# Shaping a minibinder for orotidine 5'-phosphate decarboxylase

The starting design is a 63-residue minibinder that the model cannot place against its target with any certainty. That target is orotidine 5'-phosphate decarboxylase from Candidatus Bathyarchaeota, an enzyme of pyrimidine biosynthesis, and the sequence may cover just one domain.

Target: MNFREFISSASKMNHSRIILALDLSMMPRDSGFNLLKNTAMKILSSVANYICAVKINMQLLLPLGLYDGVSDIIRLAHDFNIPTIMDCKLSDVGHTNLWASKHYFEAGFDAIIVNPMVGWSEGVEPVFNVARDYGGRGVILLTYMSHKASPESYELPILIEGSPKPLYKIFAERALKWGADGVIVGGTYPEKIREIKSILLGKIPIYTPGIGLQGGEIKACIDAGSEYFIVGRSIFQAEDPVEAARRFRDLSWF

Starting binder: MDAEEELLEEIEKLMSPEDRARFRERLKDGNFSSRVRIALRLLRAGIMTPEEFIKYIREHARD

Predicted starting complex, target first:
């Protein structure tokens, strides 16, 4: 089962388009390794019925280690039949991207998030090759991030054959050309979601971070064309994480 | 009887009669049963406490 099939299957199984972002943070030096890992695993197990994927970033990777801690979380997610996504935002030269991808997929990640800025040849092409060699793992491309400063970069006009084009549109075109399994488009920009969906010809799913506590934001993103919704603190920092996850699941299902 | 079944029987004794009856009925559902087995492994590993496990069961028995 390739990544697109896996996440679609998990979504149907749980009637959810919610991706849990395990953006936990704590220092490991004071017995924090076991506490951090166990907390992440408890949160995951408690909300597993209400999500379609788990996303892990550097906040867990750095203190836990890939093979020493994060691989246990991946294994738990797979026990629940839920795919895992590494939010590493790979942006290096091709040889480094190749070996980073090998390690992430060897640890069991089903997909990784990559920065298309570095280009194809000796940039992201090795990532797509490794993903294919590992049985169809997912490559998801950053297209428009959700933070306040995103327009400073993603809106930069690039002259293409004498015509200006904003960088995010170039990234969307790269996603279609390279055959990406998804794109990241922030939830604070529903009009960007709509534009990017059009460029992608509806063929590549849009993954939307930056979803707030209010469910109305999900509905605007659904209407604009987003397919999956990445939610972190609004679930795991909620007074009742299970109820929060259930509520987001219900809002996400279309 | 394996160690997971023995542990589950001991935890059932800590439930209220209403929770225990709902739990037993829900165990007939294969999806719920599979989730309970995963949570039992977390309990055996010391990742969950018995109180956290019972709370997990109560919440997920409601759906």
């Amino acid at each position: 089962m390739n990544f697109r099939e896996f996440i679609s299957s998990a979504s149907k199984m749980n009637h959810s388009r919610i991706i849990l972002a395990l953006d936990l943070s704590m220092m490991p030096r004071d017995s924090g390794f076991n506490l951090l890992k166990n907390t992440a695993m408890k949160i995951l197990s408690s909300v597993a019925n209400y999500i379609c994927a788990v996303k892990i970033n550097m906040q867990l990777l750095l203190p836990l280690g890939l093979y020493d801690g994060v691989s246990d979380i991946i294994r738990l997610a797979h026990d629940f039949n839920i795919p895992t996504i590494m939010d590493c935002k790979l942006s290096d030269v091709g040889h480094t991207n190749l070996w980073a991808s090998k390690h992430y997929f060897e640890a069991g990640f089903d997909a990784i998030i990559v920065n298309p800025m570095v280009g194809w040849s000796e940039g992201v092409e090795p990532v797509f090759n490794v993903a294919r060699d590992y049985g169809g793992r997912g490559v998801i491309l950053l297209t428009y991030m959700s933070h306040k400063a995103s327009p400073e970069s993603y809106e930069l006009p690039i002259l293409i054959e004498g015509s200006p084009k904003p960088l995010y549109k170039i990234f969307a075109e790269r996603a279609l050309k390279w055959g990406a399994d998804g794109v990241i488009v922030g939830g604070t920009y529903p009009e960007k979601i709509r534009e990017i969906k059009s460029i992608l010809l509806g063929k590549i799913p849009i993954y939307t971070p930056g979803i707030g506590l209010q469910g109305g934001e999900i509905k605007a993103c659904i209407d604009a064309g987003s397919e999956y919704f990445i939610v972190g603190r609004s679930i795991f920092q909620a007074e009742d994480p299970v109820e929060a996850a259930r509520r987001f699941r219900d809002l996400s299902w279309f | 009887m394996d160690a997971e079944e023995e542990l589950l029987e001991e935890i059932e004794k800590l439930m209220s009669p209403e929770d225990r009856a709902r739990f037993r009925e829900r165990l007939k559902d294969g999806n719920f049963s599979s989730r309970v087995r995963i949570a039992l492994r977390l309990l055996r590993a010391g990742i969950m406490t018995p109180e956290e496990f019972i709370k997990y069961i109560r919440e997920h028995a409601r759906d």

Every structure and binding verdict here comes from computation, not experiment. Each design is compared with the reference, the best design so far. Substitutions are always in the binder, and the residues they touch belong to the target.

## The third and fourth helices

What does aspartate in place of Glu59 do? This fourth-helix residue has no contacts to assign, since the starting design lacks a reliable pose.

Prediction: The modelled interaction gets much stronger, and this design becomes the reference. Asp59 rests against target Val242 and makes a backbone hydrogen bond to Arg246. The shorter acid may fit a tight spot beside that positive charge.

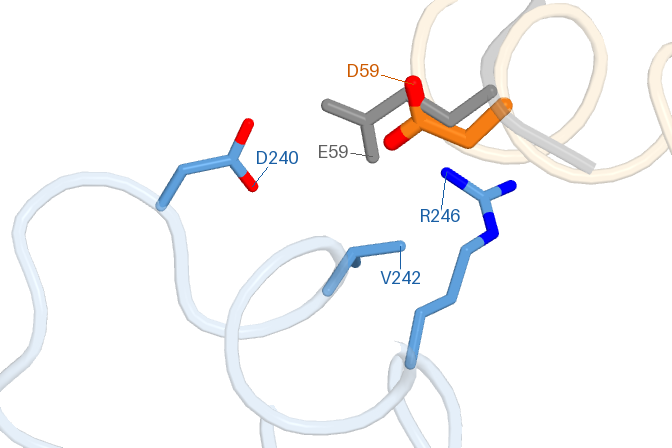
Aspartate in place of Glu59 near target Asp240, Val242 and Arg246, with the old side chain gray, the new one orange and target residues blue. Dashes in these pictures mark polar contacts in a single prediction; a bond that most other predictions lack is treated as absent in the text.

How about asparagine in place of Arg41, a third-helix residue that forms a salt bridge with target Asp79?

Prediction: The change is computed to be strongly unfavorable. Asn41 has no lasting partner, probably lacking both the reach and the charge for Asp79. Binder Met48 also leaves target Lys42, and new contacts from Leu42 to target Leu76 and Lys55 to target Asp240 do not compensate.

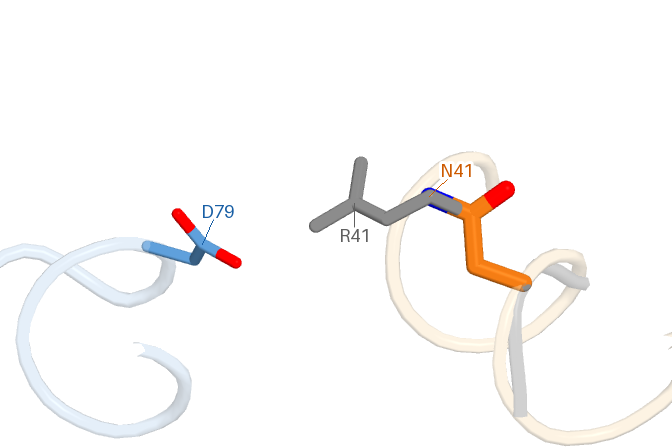
Asparagine in place of Arg41, with target Asp79.

## The loops and their neighbors

What follows from arginine in place of Glu6 and valine in place of Ile47? Glu6, in the first helix, makes no regular contact, while the loop residue Ile47 lies against target Asn38 and Met41.

Prediction: The pair is expected to reduce affinity. Arg6 touches nothing consistently, Val47 keeps only Asn38, and the Asp59 hydrogen bond disappears, although binder Leu42 gains target Leu76. Valine may be too short for Met41, but either substitution could be responsible.

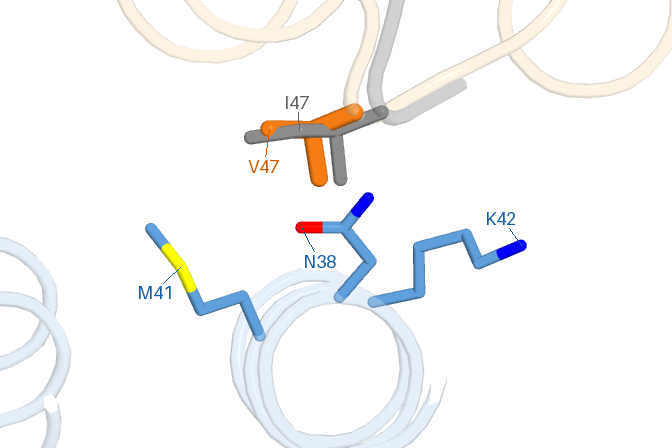
Valine in place of Ile47, with target Asn38, Met41 and Lys42.

What about serine in place of Pro50, with glutamate in place of Asp63? Pro50, in the fourth helix, has no regular partner. Asp63, at the chain's tip, rests on and hydrogen-bonds to target Tyr50 and forms a salt bridge with Arg246.

Prediction: By the model, this design is less likely to bind. Neither new residue holds a contact, and binder Met48's contact and Asp59's hydrogen bond are lost. The longer acid may misplace its charge, though removing proline could also matter.

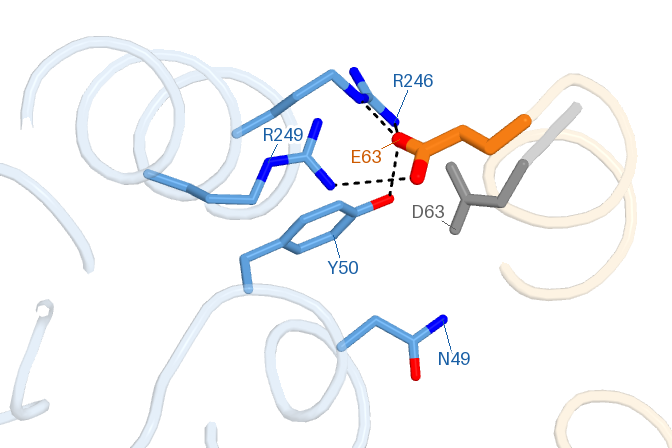
Glutamate in place of Asp63, with target Asn49, Tyr50, Arg246 and Arg249.

## Helix positions facing Val242 and Phe80

How does leucine in place of Asp59 fare, where the aspartate meets target Val242 and Arg246?

Prediction: The predicted effect is sharply negative, and the binder loses its defined pose. Leucine might seem a natural neighbor for valine, but both it and glutamate fall short here, suggesting a need for small size together with negative charge.

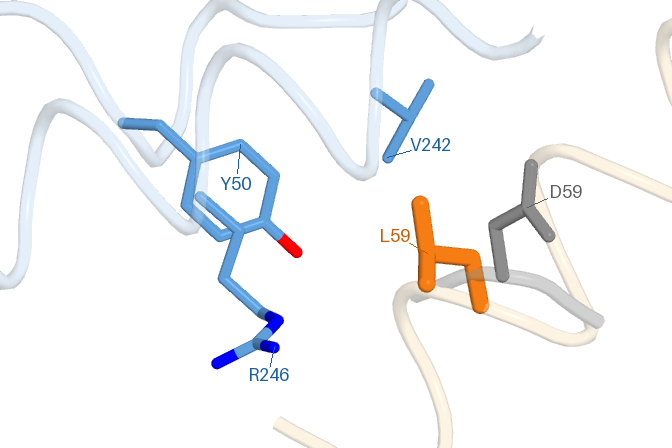
Leucine in place of Asp59, with target Tyr50, Val242 and Arg246.

What comes of glycine in place of Lys28 and arginine in place of Asn31? Neither the loop lysine nor the third-helix asparagine touches the target consistently.

Prediction: The pair is expected to enhance affinity, and both substitutions enter the reference. Arg31 hydrogen-bonds to target Asn14, Asn49 and the backbone of Met13, while binder Arg35 stops resting on Asn49. Gly28 makes no regular contact. Arginine's reach is a plausible explanation, but this design cannot divide the credit.

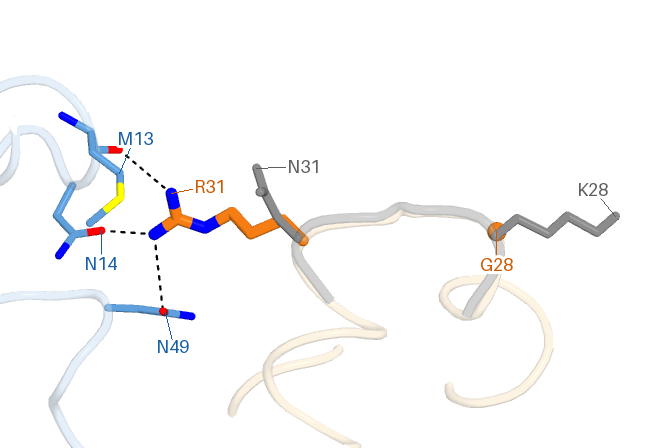
Arginine in place of Asn31 and glycine in place of Lys28, with target Met13, Asn14 and Asn49.

What happens with asparagine in place of Ile38, which sits in the third helix against target Asp79 and Phe80?

Prediction: The design is far less likely to bind, by the model, and has no dependable placement. A polar amide is probably a poor substitute for hydrocarbon against the phenylalanine ring.

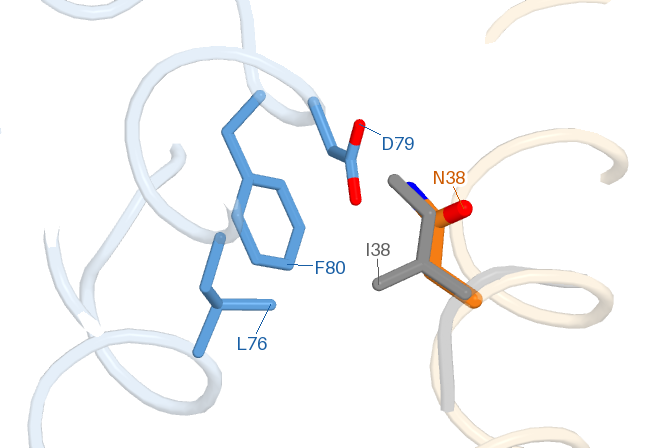
Asparagine in place of Ile38, laid onto the earlier design's pose, with target Leu76, Asp79 and Phe80.

And arginine in place of Ile38, together with glycine in place of Asp59? The old residues touch target Asp79 and Phe80, and Val242 and Arg246, respectively.

Prediction: The combination is computed to be highly unfavorable, again without a settled pose. Arginine could in principle pair with Asp79, but it replaces a nonpolar contact, while glycine removes the acid near Arg246. Their shares of the loss cannot be separated.

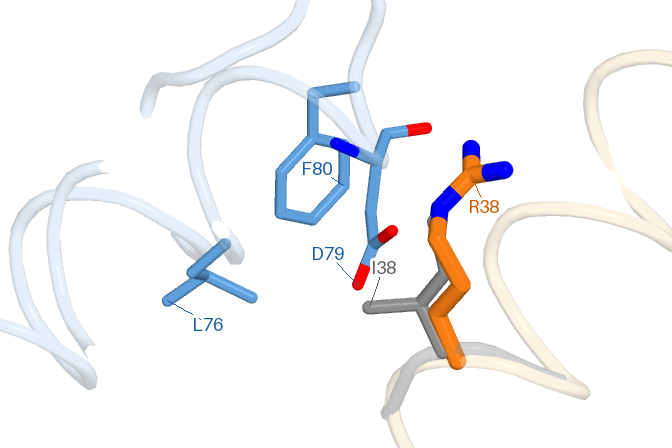
Arginine in place of Ile38, laid onto the earlier design's pose, with target Leu76, Asp79 and Phe80.

## Along the target helix from Asn38 to Ser46

What is the effect of threonine in place of Ile47, which in the current reference touches target Asn38, Met41 and Lys42?

Prediction: The modelled interaction gets much weaker. Thr47 retains only Asn38, although binder Leu42 picks up target Leu76. Like valine, threonine is branched but shorter than isoleucine, and its hydroxyl probably suits methionine poorly.

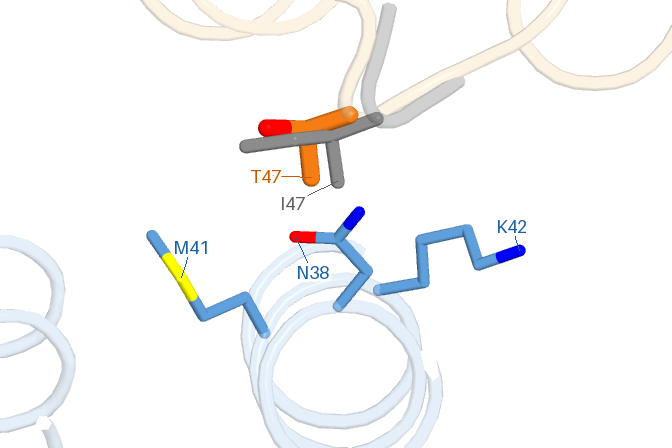
Threonine in place of Ile47, with target Asn38, Met41 and Lys42.

What about phenylalanine in place of Tyr56, whose side chain extends from the fourth helix to target Ser45 and Ser46?

Prediction: The predicted effect is positive, making this the new reference. Phe56 stays against Ser45 but no longer meets Ser46. The contacts do not explain the gain; perhaps the tyrosine hydroxyl was partly buried without a good partner.

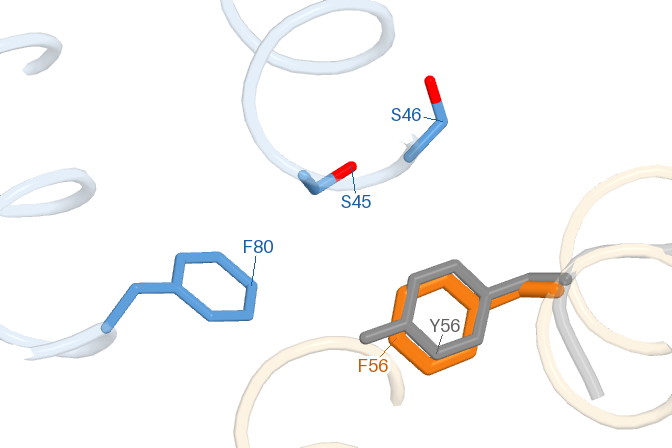
Phenylalanine in place of Tyr56, with target Ser45, Ser46 and Phe80.

## Around target Asn49

How does tyrosine in place of Asp63 fare? The aspartate now hydrogen-bonds to target Asn49 and Tyr50, leans on Tyr50 and pairs with the charge of Arg246.

Prediction: This substitution is expected to reduce affinity. Tyr63 lies against Tyr50 and Arg246 and hydrogen-bonds to the latter, but its position's salt bridge is gone, as is that between binder Arg62 and target Glu243. Ring contact apparently cannot replace a well-placed charge.

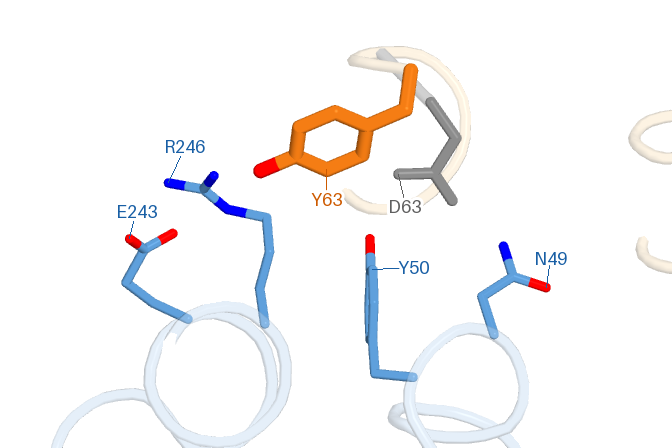
Tyrosine in place of Asp63, with target Asn49, Tyr50, Glu243 and Arg246.

What does alanine in place of Arg31 do, given the arginine's hydrogen bonds to target Asn14 and Asn49?

Prediction: The modelled interaction gets weaker. Ala31 makes no lasting contact, though binder Arg35 settles against Asn49 and His60 bonds to the backbone of target Ser46. With Gly28 unchanged, this suggests that the long hydrogen-bond donor contributes in its own right.

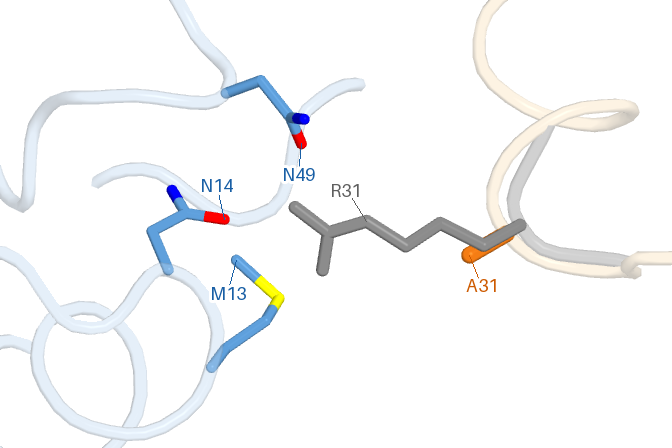
Alanine in place of Arg31, with target Met13, Asn14 and Asn49.

What follows from glutamate in place of Arg35 and isoleucine in place of Glu52? Third-helix Arg35 rests on target Phe80 and hydrogen-bonds to its backbone and to Asn49. Fourth-helix Glu52 lies along target Lys42 in a salt bridge.

Prediction: The predicted effect is strongly negative, and no clear pose remains. Glutamate cannot donate arginine's hydrogen bonds, and isoleucine cannot pair with lysine's charge. Either loss might be enough.

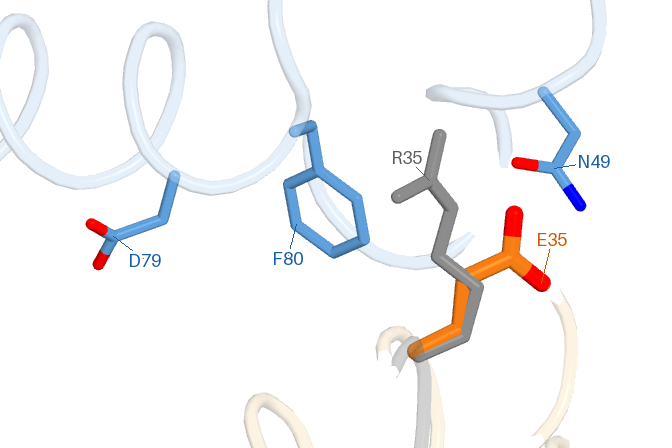
Glutamate in place of Arg35, laid onto the earlier design's pose, with target Asn49, Asp79 and Phe80.

## The loop beside target Met41 and Lys42

What happens with glutamine in place of Met48, the loop residue resting on target Lys42?

Prediction: The change is computed to be unfavorable. Gln48 still touches Lys42, so the contacts alone give no reason. Methionine may better suit the hydrocarbon stretch of the lysine side chain.

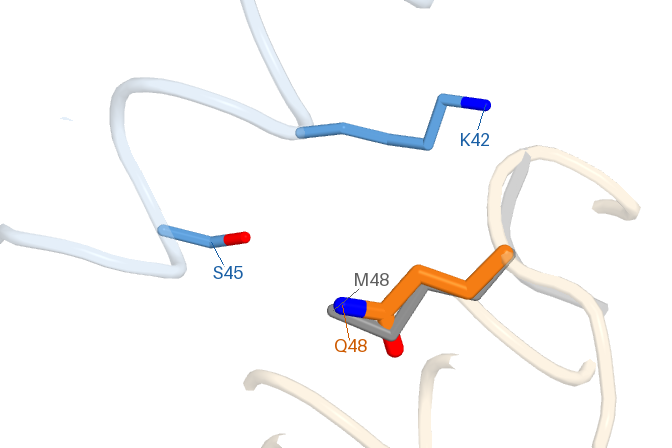
Glutamine in place of Met48, with target Lys42 and Ser45.

And alanine in place of Ile47, which here lies against target Asn38 and Met41?

Prediction: A large drop in affinity is expected. Ala47 keeps only Asn38, binder Met48 leaves target Lys42, and Asp63 loses its bond to target Asn49. Every smaller residue tried here loses Met41, suggesting that isoleucine's bulk helps seat the loop.

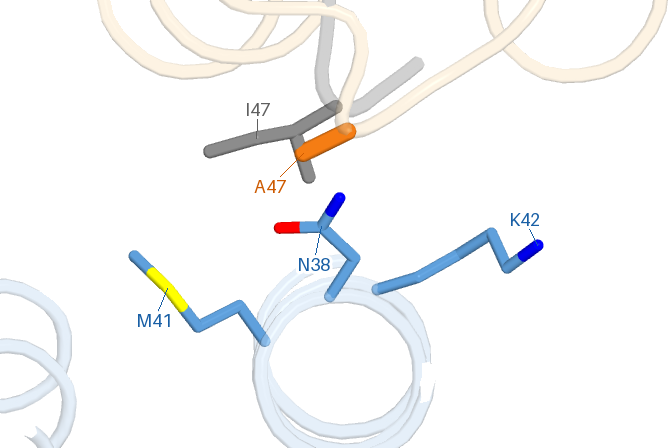
Alanine in place of Ile47, with target Asn38, Met41 and Lys42.

## The binder's C-terminus

What is the effect of arginine in place of Asp63, the partner of target Asn49, Tyr50 and Arg246?

Prediction: By the model, binding becomes much less likely. Arg63 finds no stable contact, and binder Arg62 loses its salt bridge with target Glu243. Repulsion from Arg246 is a likely cause.

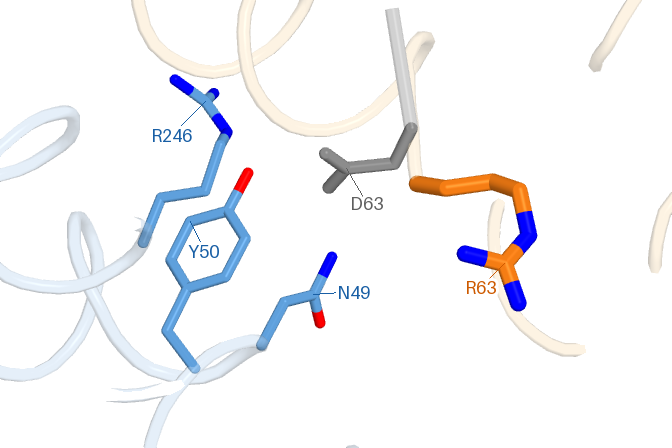
Arginine in place of Asp63, with target Asn49, Tyr50 and Arg246.

How about asparagine in place of His60 and lysine in place of Arg62, both in the fourth helix? His60 touches target Ser46 and Asn49. Arg62 forms a salt bridge with target Glu243, while sitting near the like charge of Arg246.

Prediction: The pair is computed to be unfavorable. Asn60 hydrogen-bonds to Asn49, Lys62 holds no contact, and binder Met48 leaves target Lys42. The missing salt bridge or the missing ring may explain it; neither is tested alone.

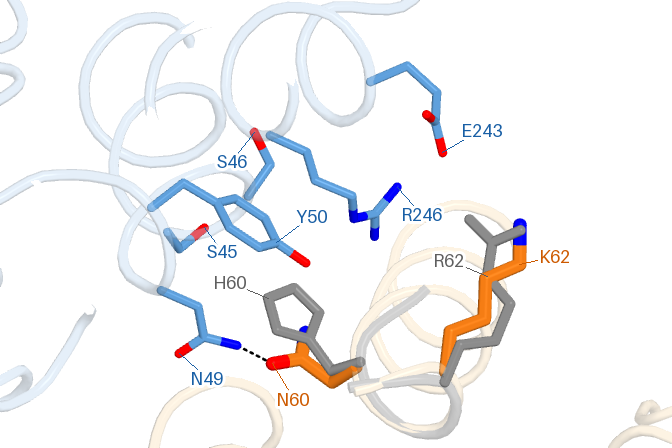
Asparagine in place of His60 and lysine in place of Arg62, with target Ser45, Ser46, Asn49, Tyr50, Glu243 and Arg246.

## What the target wants

The best design carries Gly28, Arg31, Phe56 and Asp59. It is predicted to bind far better than the start, and the model places it with confidence.

Final binder: MDAEEELLEEIEKLMSPEDRARFRERLGDGRFSSRVRIALRLLRAGIMTPEEFIKFIRDHARD

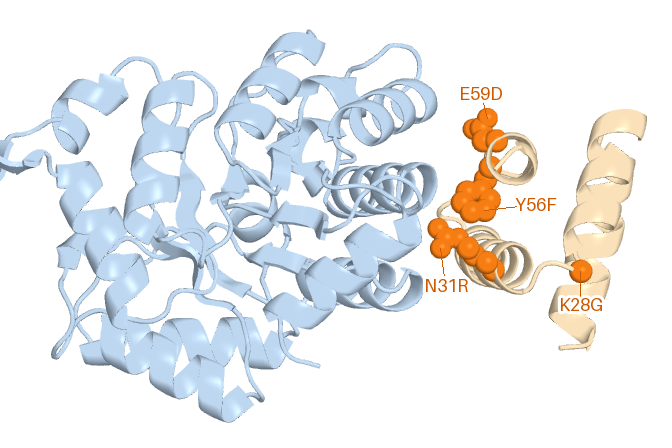
The final complex, with the target pale blue, the binder pale orange and side chains that differ from the start as orange spheres.

The predictions favor substantial nonpolar side chains on the binder: Ile38 against target Phe80, Ile47 against Met41, Met48 along Lys42 and Phe56 at Ser45. Around these, they favor long positive residues, with binder Arg31 reaching target Asn14 and Asn49 and Arg41 pairing with Asp79. Near target Arg246, they favor short acids at binder positions 59 and 63. Binder Arg35, Glu52, His60 and Arg62 also look worth keeping, though each was changed only as part of a pair.

The predictions argue against shrinking Ile47, making positions 38 or 48 polar, returning the hydroxyl to position 56, or trading Arg31 or Arg41 for short neutral residues. Beside target Arg246, they disfavor longer acids, bulky uncharged replacements and, particularly at position 63, a positive charge.